Side-chain changes in a minibinder against a thioredoxin family protein

The starting design is an 86-residue helical minibinder that rests its first two helices against a thioredoxin family protein from Saccharopolyspora sp. HNM0983. All structures here are computed, and every effect on binding is a prediction rather than a measurement.

Target sequence: MSAGRGPRKGAPVARIPEQLAERLGAARPGELTLLQLSSTFCAPCRHARVLLDDLARRTTGLRHVDVDLTHHPEWADALQVHSTPTTLVLDPAGAELLRVAGVPKRAALAEALRPHLPGAAAER

Starting design: QDAYERWVRALIAIIQMEVDAAIQRQSPEETRRMLDAAERRSMKLIRERAPGNLEKQEELIRPIRREIRRLRRRLERDFRRRRRRR

Folding the sequences together gives this model.
């Protein structure tokens, strides 16, 4: 028993609930994940899904996973998501690099991803 | 029981979040359509979570119905205020 114990600061930097991380599965080395957070009540989420699926399909080192918060409302709280769609960009270790609320602007998102994608330093 | 209650509260929070976002987009028609559908979609989820248990299904939908009614009243109040600026 420890006084002063507690998850004060060493508190997990794991931004993703463990059950969600298991559902995502391990990313490939160098692979980024577009984690789209959706709900059954979200009108624009289909547009975001189509856009993000297409972007991931055309981009080496990028995968898209759409998670419906409707069946896991507790994940919205854990991720501090206040609207859907919201897209989290995760590095291969599952750490959040950036997030976009609303339907992303495709060109802006692609540009923001470029420095993190495989071969960024070697692609010339 | 406790797990069901937590799930219902979290579902209500999702509905509230989506309604707030739709109001922010200044789309009262989208917001009304969302609220009109919210009970049906919530009941679908409840049937999946408590299949065959009609008593539990009714228990779980009741607080959701209450919140949907509250959100409708808030939406109508917001519209009335906007129209007063005509």
């Amino acid at each position: 028993m420890s006084a002063g114990r507690g998850p004060r600061k060493g508190a997990p930097v794991a931004r993703i609930p463990e059950q969600l991380a298991e559902r995502l599965g391990a990313a490939r080395p160098g692979e980024l994940t577009l984690l789209q957070l959706s709900s059954t009540f979200c009108a624009p989420c289909r547009h975001a899904r189509v856009l993000l699926d297409d972007l991931a399909r055309r981009t080496t080192g990028l995968r898209h996973v759409d998670v419906d918060l409707t069946h896991h409302p507790e994940w919205a709280d854990a991720l501090q998501v206040h609207s859907t769609p919201t897209t989290l960009v995760l590095d291969p270790a599952g750490a959040e690099l950036l997030r976009v609320a609303g339907v992303p602007k495709r060109a802006a998102l692609a540009e923001a991803l470029r420095p993190h994608l495989p071969g960024a330093a070697a692609e010339r | 029981q406790d797990a069901y209650e937590r799930w219902v509260r979290a579902l209500i929070a999702i509905i509230q979040m989506e309604v707030d976002a739709a109001i922010q987009r200044q789309s009262p028609e989208e917001t009304r359509r969302m609220l009109d559908a919210a009970e049906r979609r919530s009941m679908k989820l409840i049937r999946e979570r408590a299949p065959g248990n009609l008593e539990k299904q009714e228990e779980l939908i009741r607080p959701i119905r209450r919140e949907i009614r509250r959100l409708r009243r808030r939406l109508e109040r917001d519209f009335r205020r906007r129209r007063r600026r005509r």

On the binder's first helix, Trp7 and Ala10 lie against target Pro73, Leu11 and Ile15 meet target Phe41, and Ile14 reaches both of these and target Leu69. Binder Met17 lies along the target loop at His82 and Ser83, while binder Glu18 hydrogen-bonds to target Ser39 and Thr84 and touches Phe41 and Cys42. From the second helix, Glu30 meets target Ala43, Ala38 meets target Phe41, Arg41 covers target Thr40 and Phe41, and Leu45 rests on target Thr70 and His71.

Every change is made in the binder. Each variant is built on and compared with the baseline, the best design up to that point.

The first variant combines M17T and R41N, and computed binding goes down. In the baseline, binder Met17 contacts target His82 and Ser83, and binder Arg41 contacts target Thr40 and Phe41. Both replacements are shorter and polar, and may cover these surfaces less well. The variant cannot be placed reliably on the target, and the loss cannot be assigned to either change.

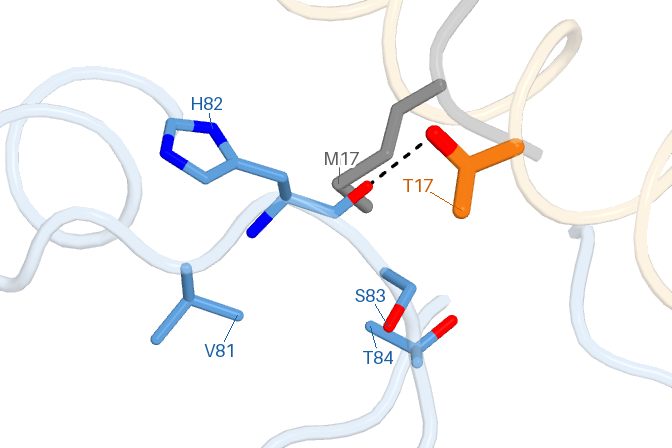
M17T near target Val81, His82, Ser83 and Thr84, with the old side chain in gray, the new one in orange and target residues in blue. Each close-up shows one of several predicted models, with close polar atoms joined by dashes; the description keeps to bonds found in a majority of the models.

L11E together with E48D is predicted to diminish binding. Binder Leu11 lies against target Phe41, whereas binder Glu48 has no lasting contact with the target. A carboxylate beside an aromatic face is a plausible cause, although the variant's position is uncertain and the two changes are not separated.

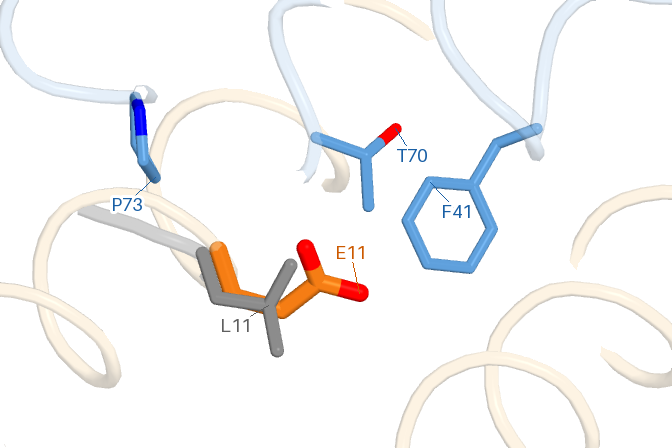
L11E, overlaid on the baseline pose, with target Phe41, Thr70 and Pro73.

With E18D and M34E, computed binding also falls. Binder Glu18 supplies the hydrogen bonds to target Ser39 and Thr84, and binder Met34 grazes target Phe41. The pair shortens one acidic side chain and introduces another near the ring. No dependable bound structure emerges to show which matters.

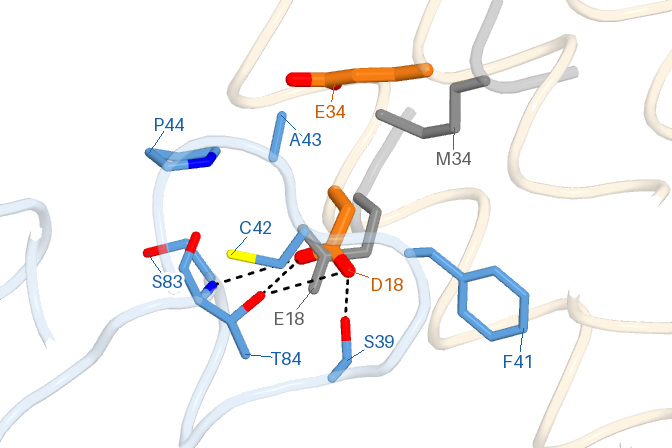
E18D and M34E with target Ser39, Phe41, Cys42, Ala43, Pro44, Ser83 and Thr84.

I14V leaves predicted binding about the same. Binder Ile14 fits against target Phe41, Leu69 and Pro73, while valine, one carbon smaller, only brushes Ser39, Phe41 and Leu69. The position apparently tolerates a looser nonpolar fit. The baseline keeps isoleucine.

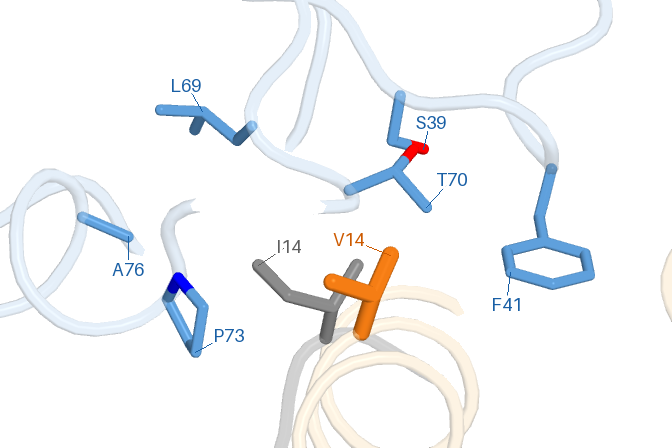
I14V among target Ser39, Phe41, Leu69, Thr70, Pro73 and Ala76.

Pairing M17H with A21S is predicted to diminish binding. Histidine replaces the flexible, nonpolar methionine beside target His82 and Ser83, and serine replaces an alanine with no regular target contact. Both add polarity, and serine is less favorable in a helix, but without a trustworthy pose these remain possible explanations only.

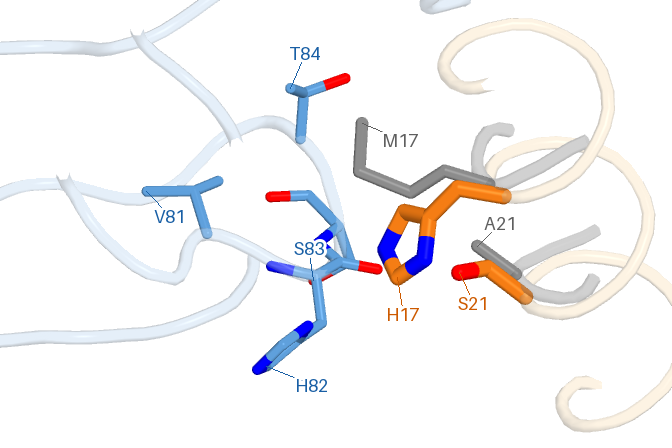
M17H from the M17H and A21S variant, overlaid on the baseline pose, with target Val81, His82, Ser83 and Thr84.

Computed binding goes down for A10V with A21K. Binder Ala10 sits against target Pro73, where a branched side chain might crowd the contact, and binder Ala21 again has no consistent contact to lose. The variant's placement is unresolved, so an effect of the lysine cannot be excluded.

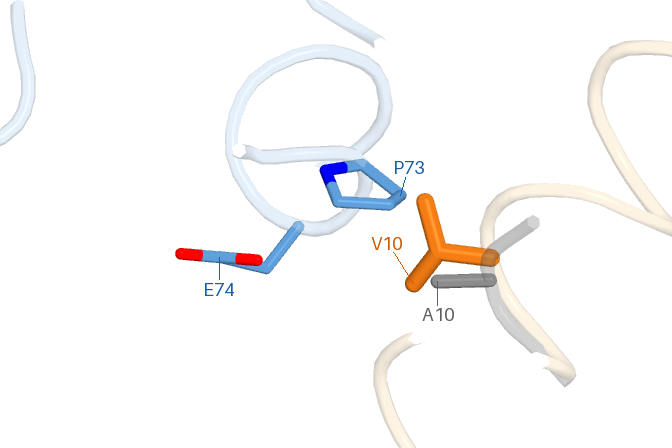
A10V, overlaid on the baseline pose, beside target Pro73 and Glu74.

I14E on its own is predicted to diminish binding. It puts a charge where binder Ile14 meets the nonpolar side chains of target Phe41, Leu69 and Pro73, and the model no longer settles on a bound arrangement. Since valine is tolerated here, the likely problem is the cost of burying a carboxylate, more than the loss of isoleucine's exact shape.

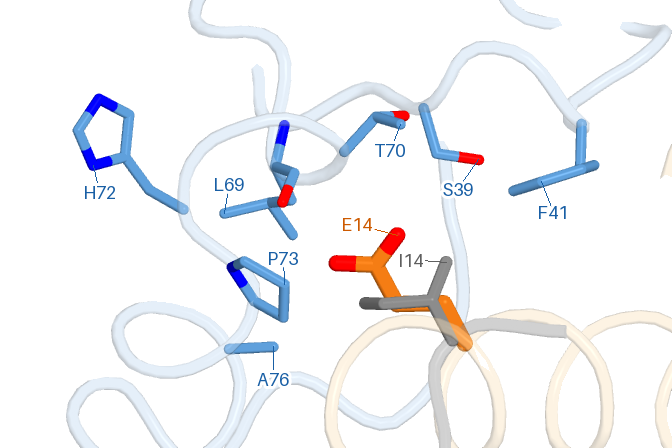
I14E, overlaid on the baseline pose, with target Ser39, Phe41, Leu69, Thr70, His72, Pro73 and Ala76.

The combination of A13R and M17W is predicted to boost binding. Binder Trp17 keeps methionine's contacts with target His82 and Ser83, extends to Ala76 and Val81, and hydrogen-bonds to the His82 backbone. Binder Arg13 just reaches target Asp77, where alanine had no stable contact, while binder Arg41 loses its contact with target Phe41. The indole offers both a broad surface and a hydrogen-bond donor, which seems to suit this loop, although its contribution is not separated from the arginine's. Both changes enter the baseline.

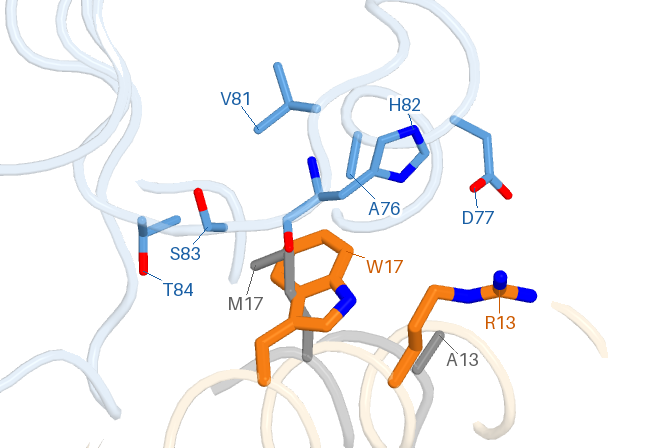
M17W and A13R with target Ala76, Asp77, Val81, His82, Ser83 and Thr84.

E18R sends computed binding sharply down. In this baseline, binder Glu18 hydrogen-bonds to target Thr84 and lies against Phe41 and Cys42. Arginine is longer, oppositely charged and a hydrogen-bond donor instead of an acceptor. No reliable complex is obtained, which suggests that the site needs a compact acceptor.

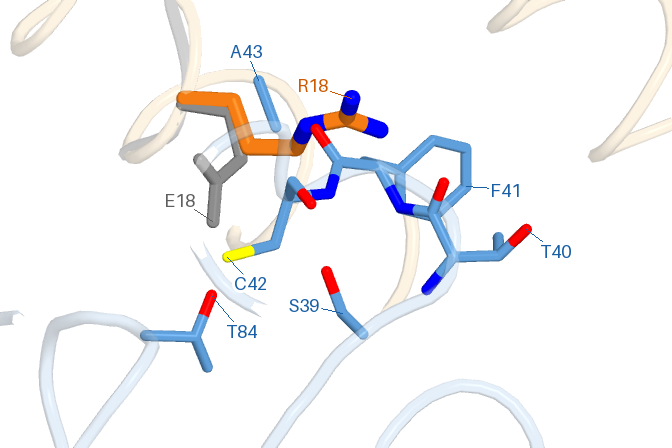
E18R, overlaid on the baseline pose, with target Ser39, Thr40, Phe41, Cys42, Ala43 and Thr84.

L11F with A38P is predicted to diminish binding. Binder Leu11 now only skims target Thr70 and Pro73, and phenylalanine makes fuller contact, with Phe41 and Thr70. However, binder Pro38 retains little of alanine's contact with target Phe41, and binder Ile14 loses that ring as well. Proline may distort the second helix, or the added phenylalanine may displace its neighbors; this variant does not distinguish the two.

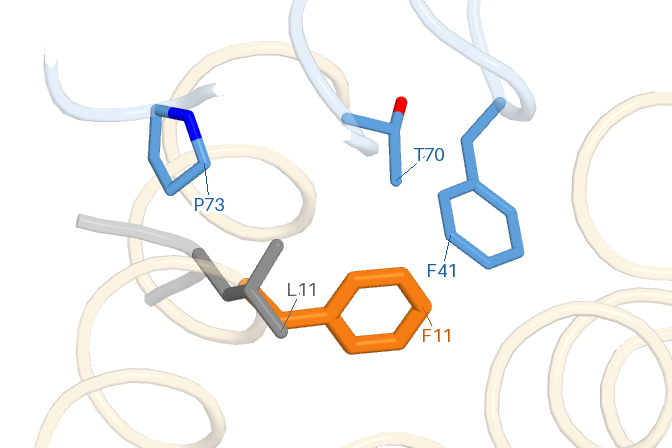
L11F with target Phe41, Thr70 and Pro73.

R41L is predicted to boost binding substantially. Binder Arg41 lies against target Thr40 and hydrogen-bonds to it, including to its backbone. Leucine gives up those bonds but contacts Thr40, Phe41 and Thr70, and the gain comes even though binder Ile14 and Ile15 lose contact with target Phe41. A nonpolar side chain probably fits between the ring and the threonines better than a charged one, consistent with the earlier decline in the variant carrying polar asparagine here. Leu41 is carried forward.

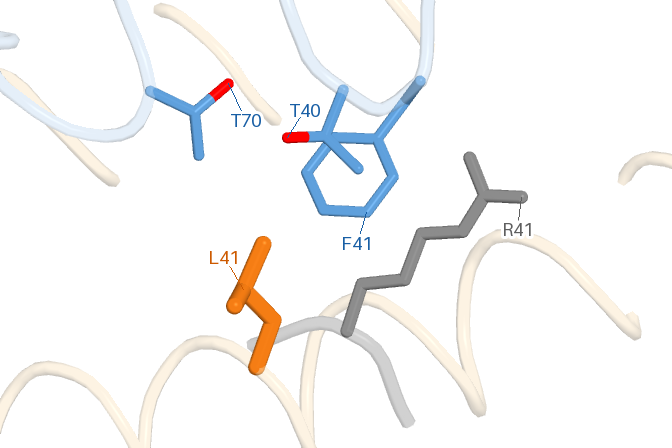
R41L with target Thr40, Phe41 and Thr70.

When E18D is made alone, computed binding goes up. Binder Asp18 keeps the hydrogen bond to target Ser39 and the contacts with Phe41 and Cys42, but exchanges the bond to Thr84 for one to the Phe41 backbone. Elsewhere, binder Trp7 gains a hydrogen bond to target Glu74, binder Ile14 reaches target Thr70, and binder Trp17 bonds to the target His82 backbone. The shorter acid may let the whole helix seat more favorably. The earlier decline with M34E could therefore reflect that partner change or the different baseline. Asp18 is retained.

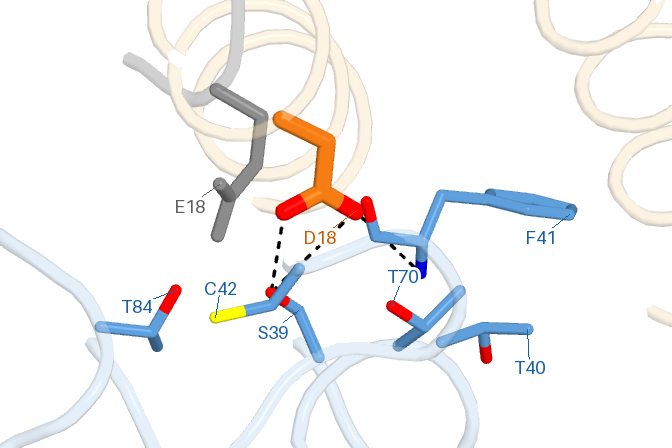
E18D with target Ser39, Thr40, Phe41, Cys42, Thr70 and Thr84.

A21F makes little difference to predicted binding. Binder Ala21 only grazes target Pro44, whereas phenylalanine lies against both Ala43 and Pro44. Binder Arg25 loses its own contact with Pro44, so one contact may simply substitute for another. The baseline is unchanged.

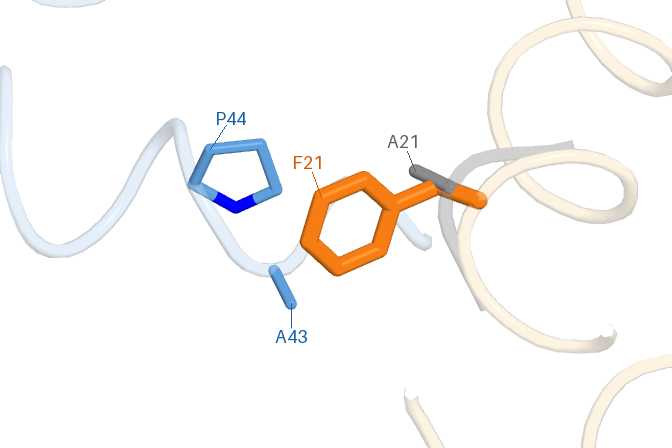
A21F beside target Ala43 and Pro44.

With A37I, computed binding drops steeply. Binder Ala37 sits snugly on target Phe41, yet the larger isoleucine makes only slight contact with it. Binder Asp18 trades its bond to the target Phe41 backbone for one to Thr84, and binder Ile14 and Arg25 lose target Thr70 and Pro44, respectively. These scattered shifts suggest that the extra bulk pushes the binder out of its seat.

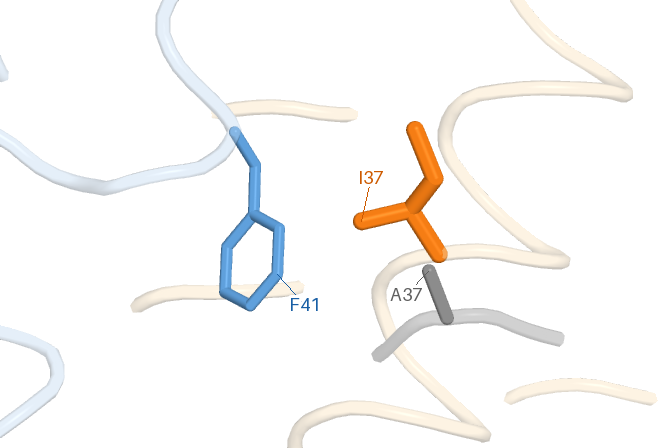
A37I beside target Phe41.

Predicted binding is essentially unchanged by R25Q. Binder Arg25 rests on target Pro44, and glutamine has only a glancing contact with Ala43 and Pro44. As with A21F, this edge of the interface seems to contribute little. Arginine stays in the baseline.

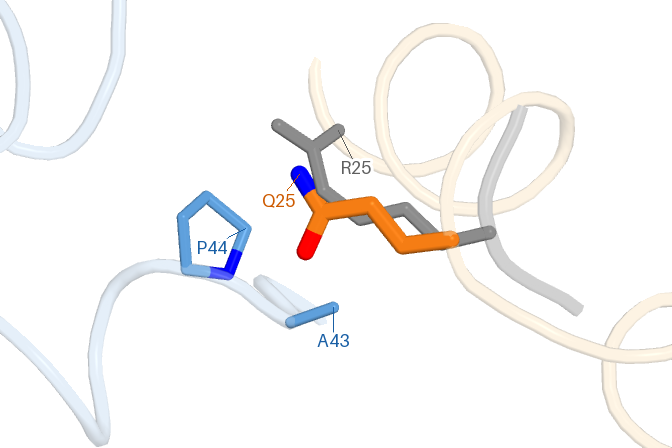
R25Q beside target Ala43 and Pro44.

L45Q is predicted to diminish binding markedly. Binder Leu45 covers target Thr70 and His71. Glutamine still touches His71 and hydrogen-bonds to it and to the Thr70 backbone, but the nonpolar contact with Thr70 is gone, as is that of binder Arg25 with target Pro44. The new bonds probably do not repay the cost of taking an amide out of water and giving up leucine's packing.

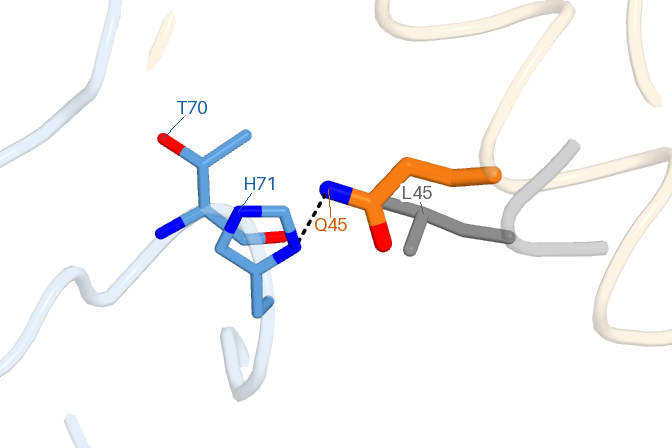
L45Q with target Thr70 and His71.

The best design overall carries A13R, M17W, E18D and R41L. Its computed binding is far above that of the starting design, and its interface is modelled with confidence.

Final design: QDAYERWVRALIRIIQWDVDAAIQRQSPEETRRMLDAAERLSMKLIRERAPGNLEKQEELIRPIRREIRRLRRRLERDFRRRRRRR

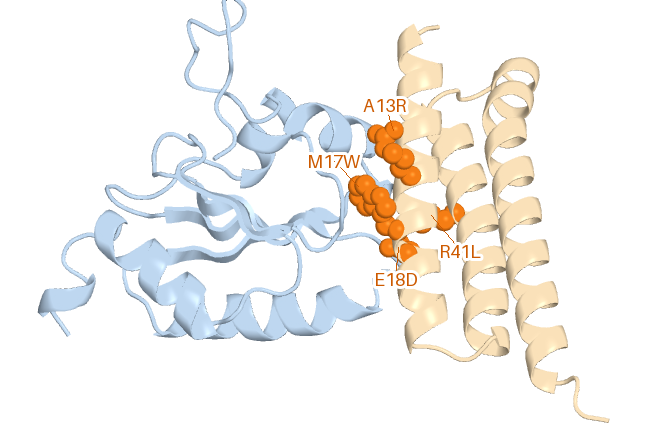
The final complex, with the target in pale blue, the binder in pale orange and side chains that differ from the start as orange spheres.

The predictions favor a binder that surrounds target Phe41 and the nearby Thr40, Thr70 and His71 with nonpolar side chains of the right size. On the second helix, this means leucine at binder positions 41 and 45 and a small residue at 37, with Met34 and Ala38 completing the contact with the ring. On the first helix, position 14 needs a nonpolar side chain, with isoleucine and valine performing alike, and Trp7, Ala10 and Leu11 join it around target Pro73.

The favored polar contacts are specific. A short acid at binder position 18 bonds to target Ser39 and the Phe41 backbone. Tryptophan at 17 spans the target loop from Val81 to Thr84 and bonds to the His82 backbone, and arginine at 13 forms a salt bridge with target Asp77 in the final model, though these two are tested only together. Binder positions 21 and 25 appear more permissive. The predictions argue against an acid at 14, arginine at 18, bulk at 37, and polar side chains at 41 or 45, even ones that form hydrogen bonds. Acids at 11 or 34 and proline at 38 also look unfavorable, on the weaker evidence of paired changes.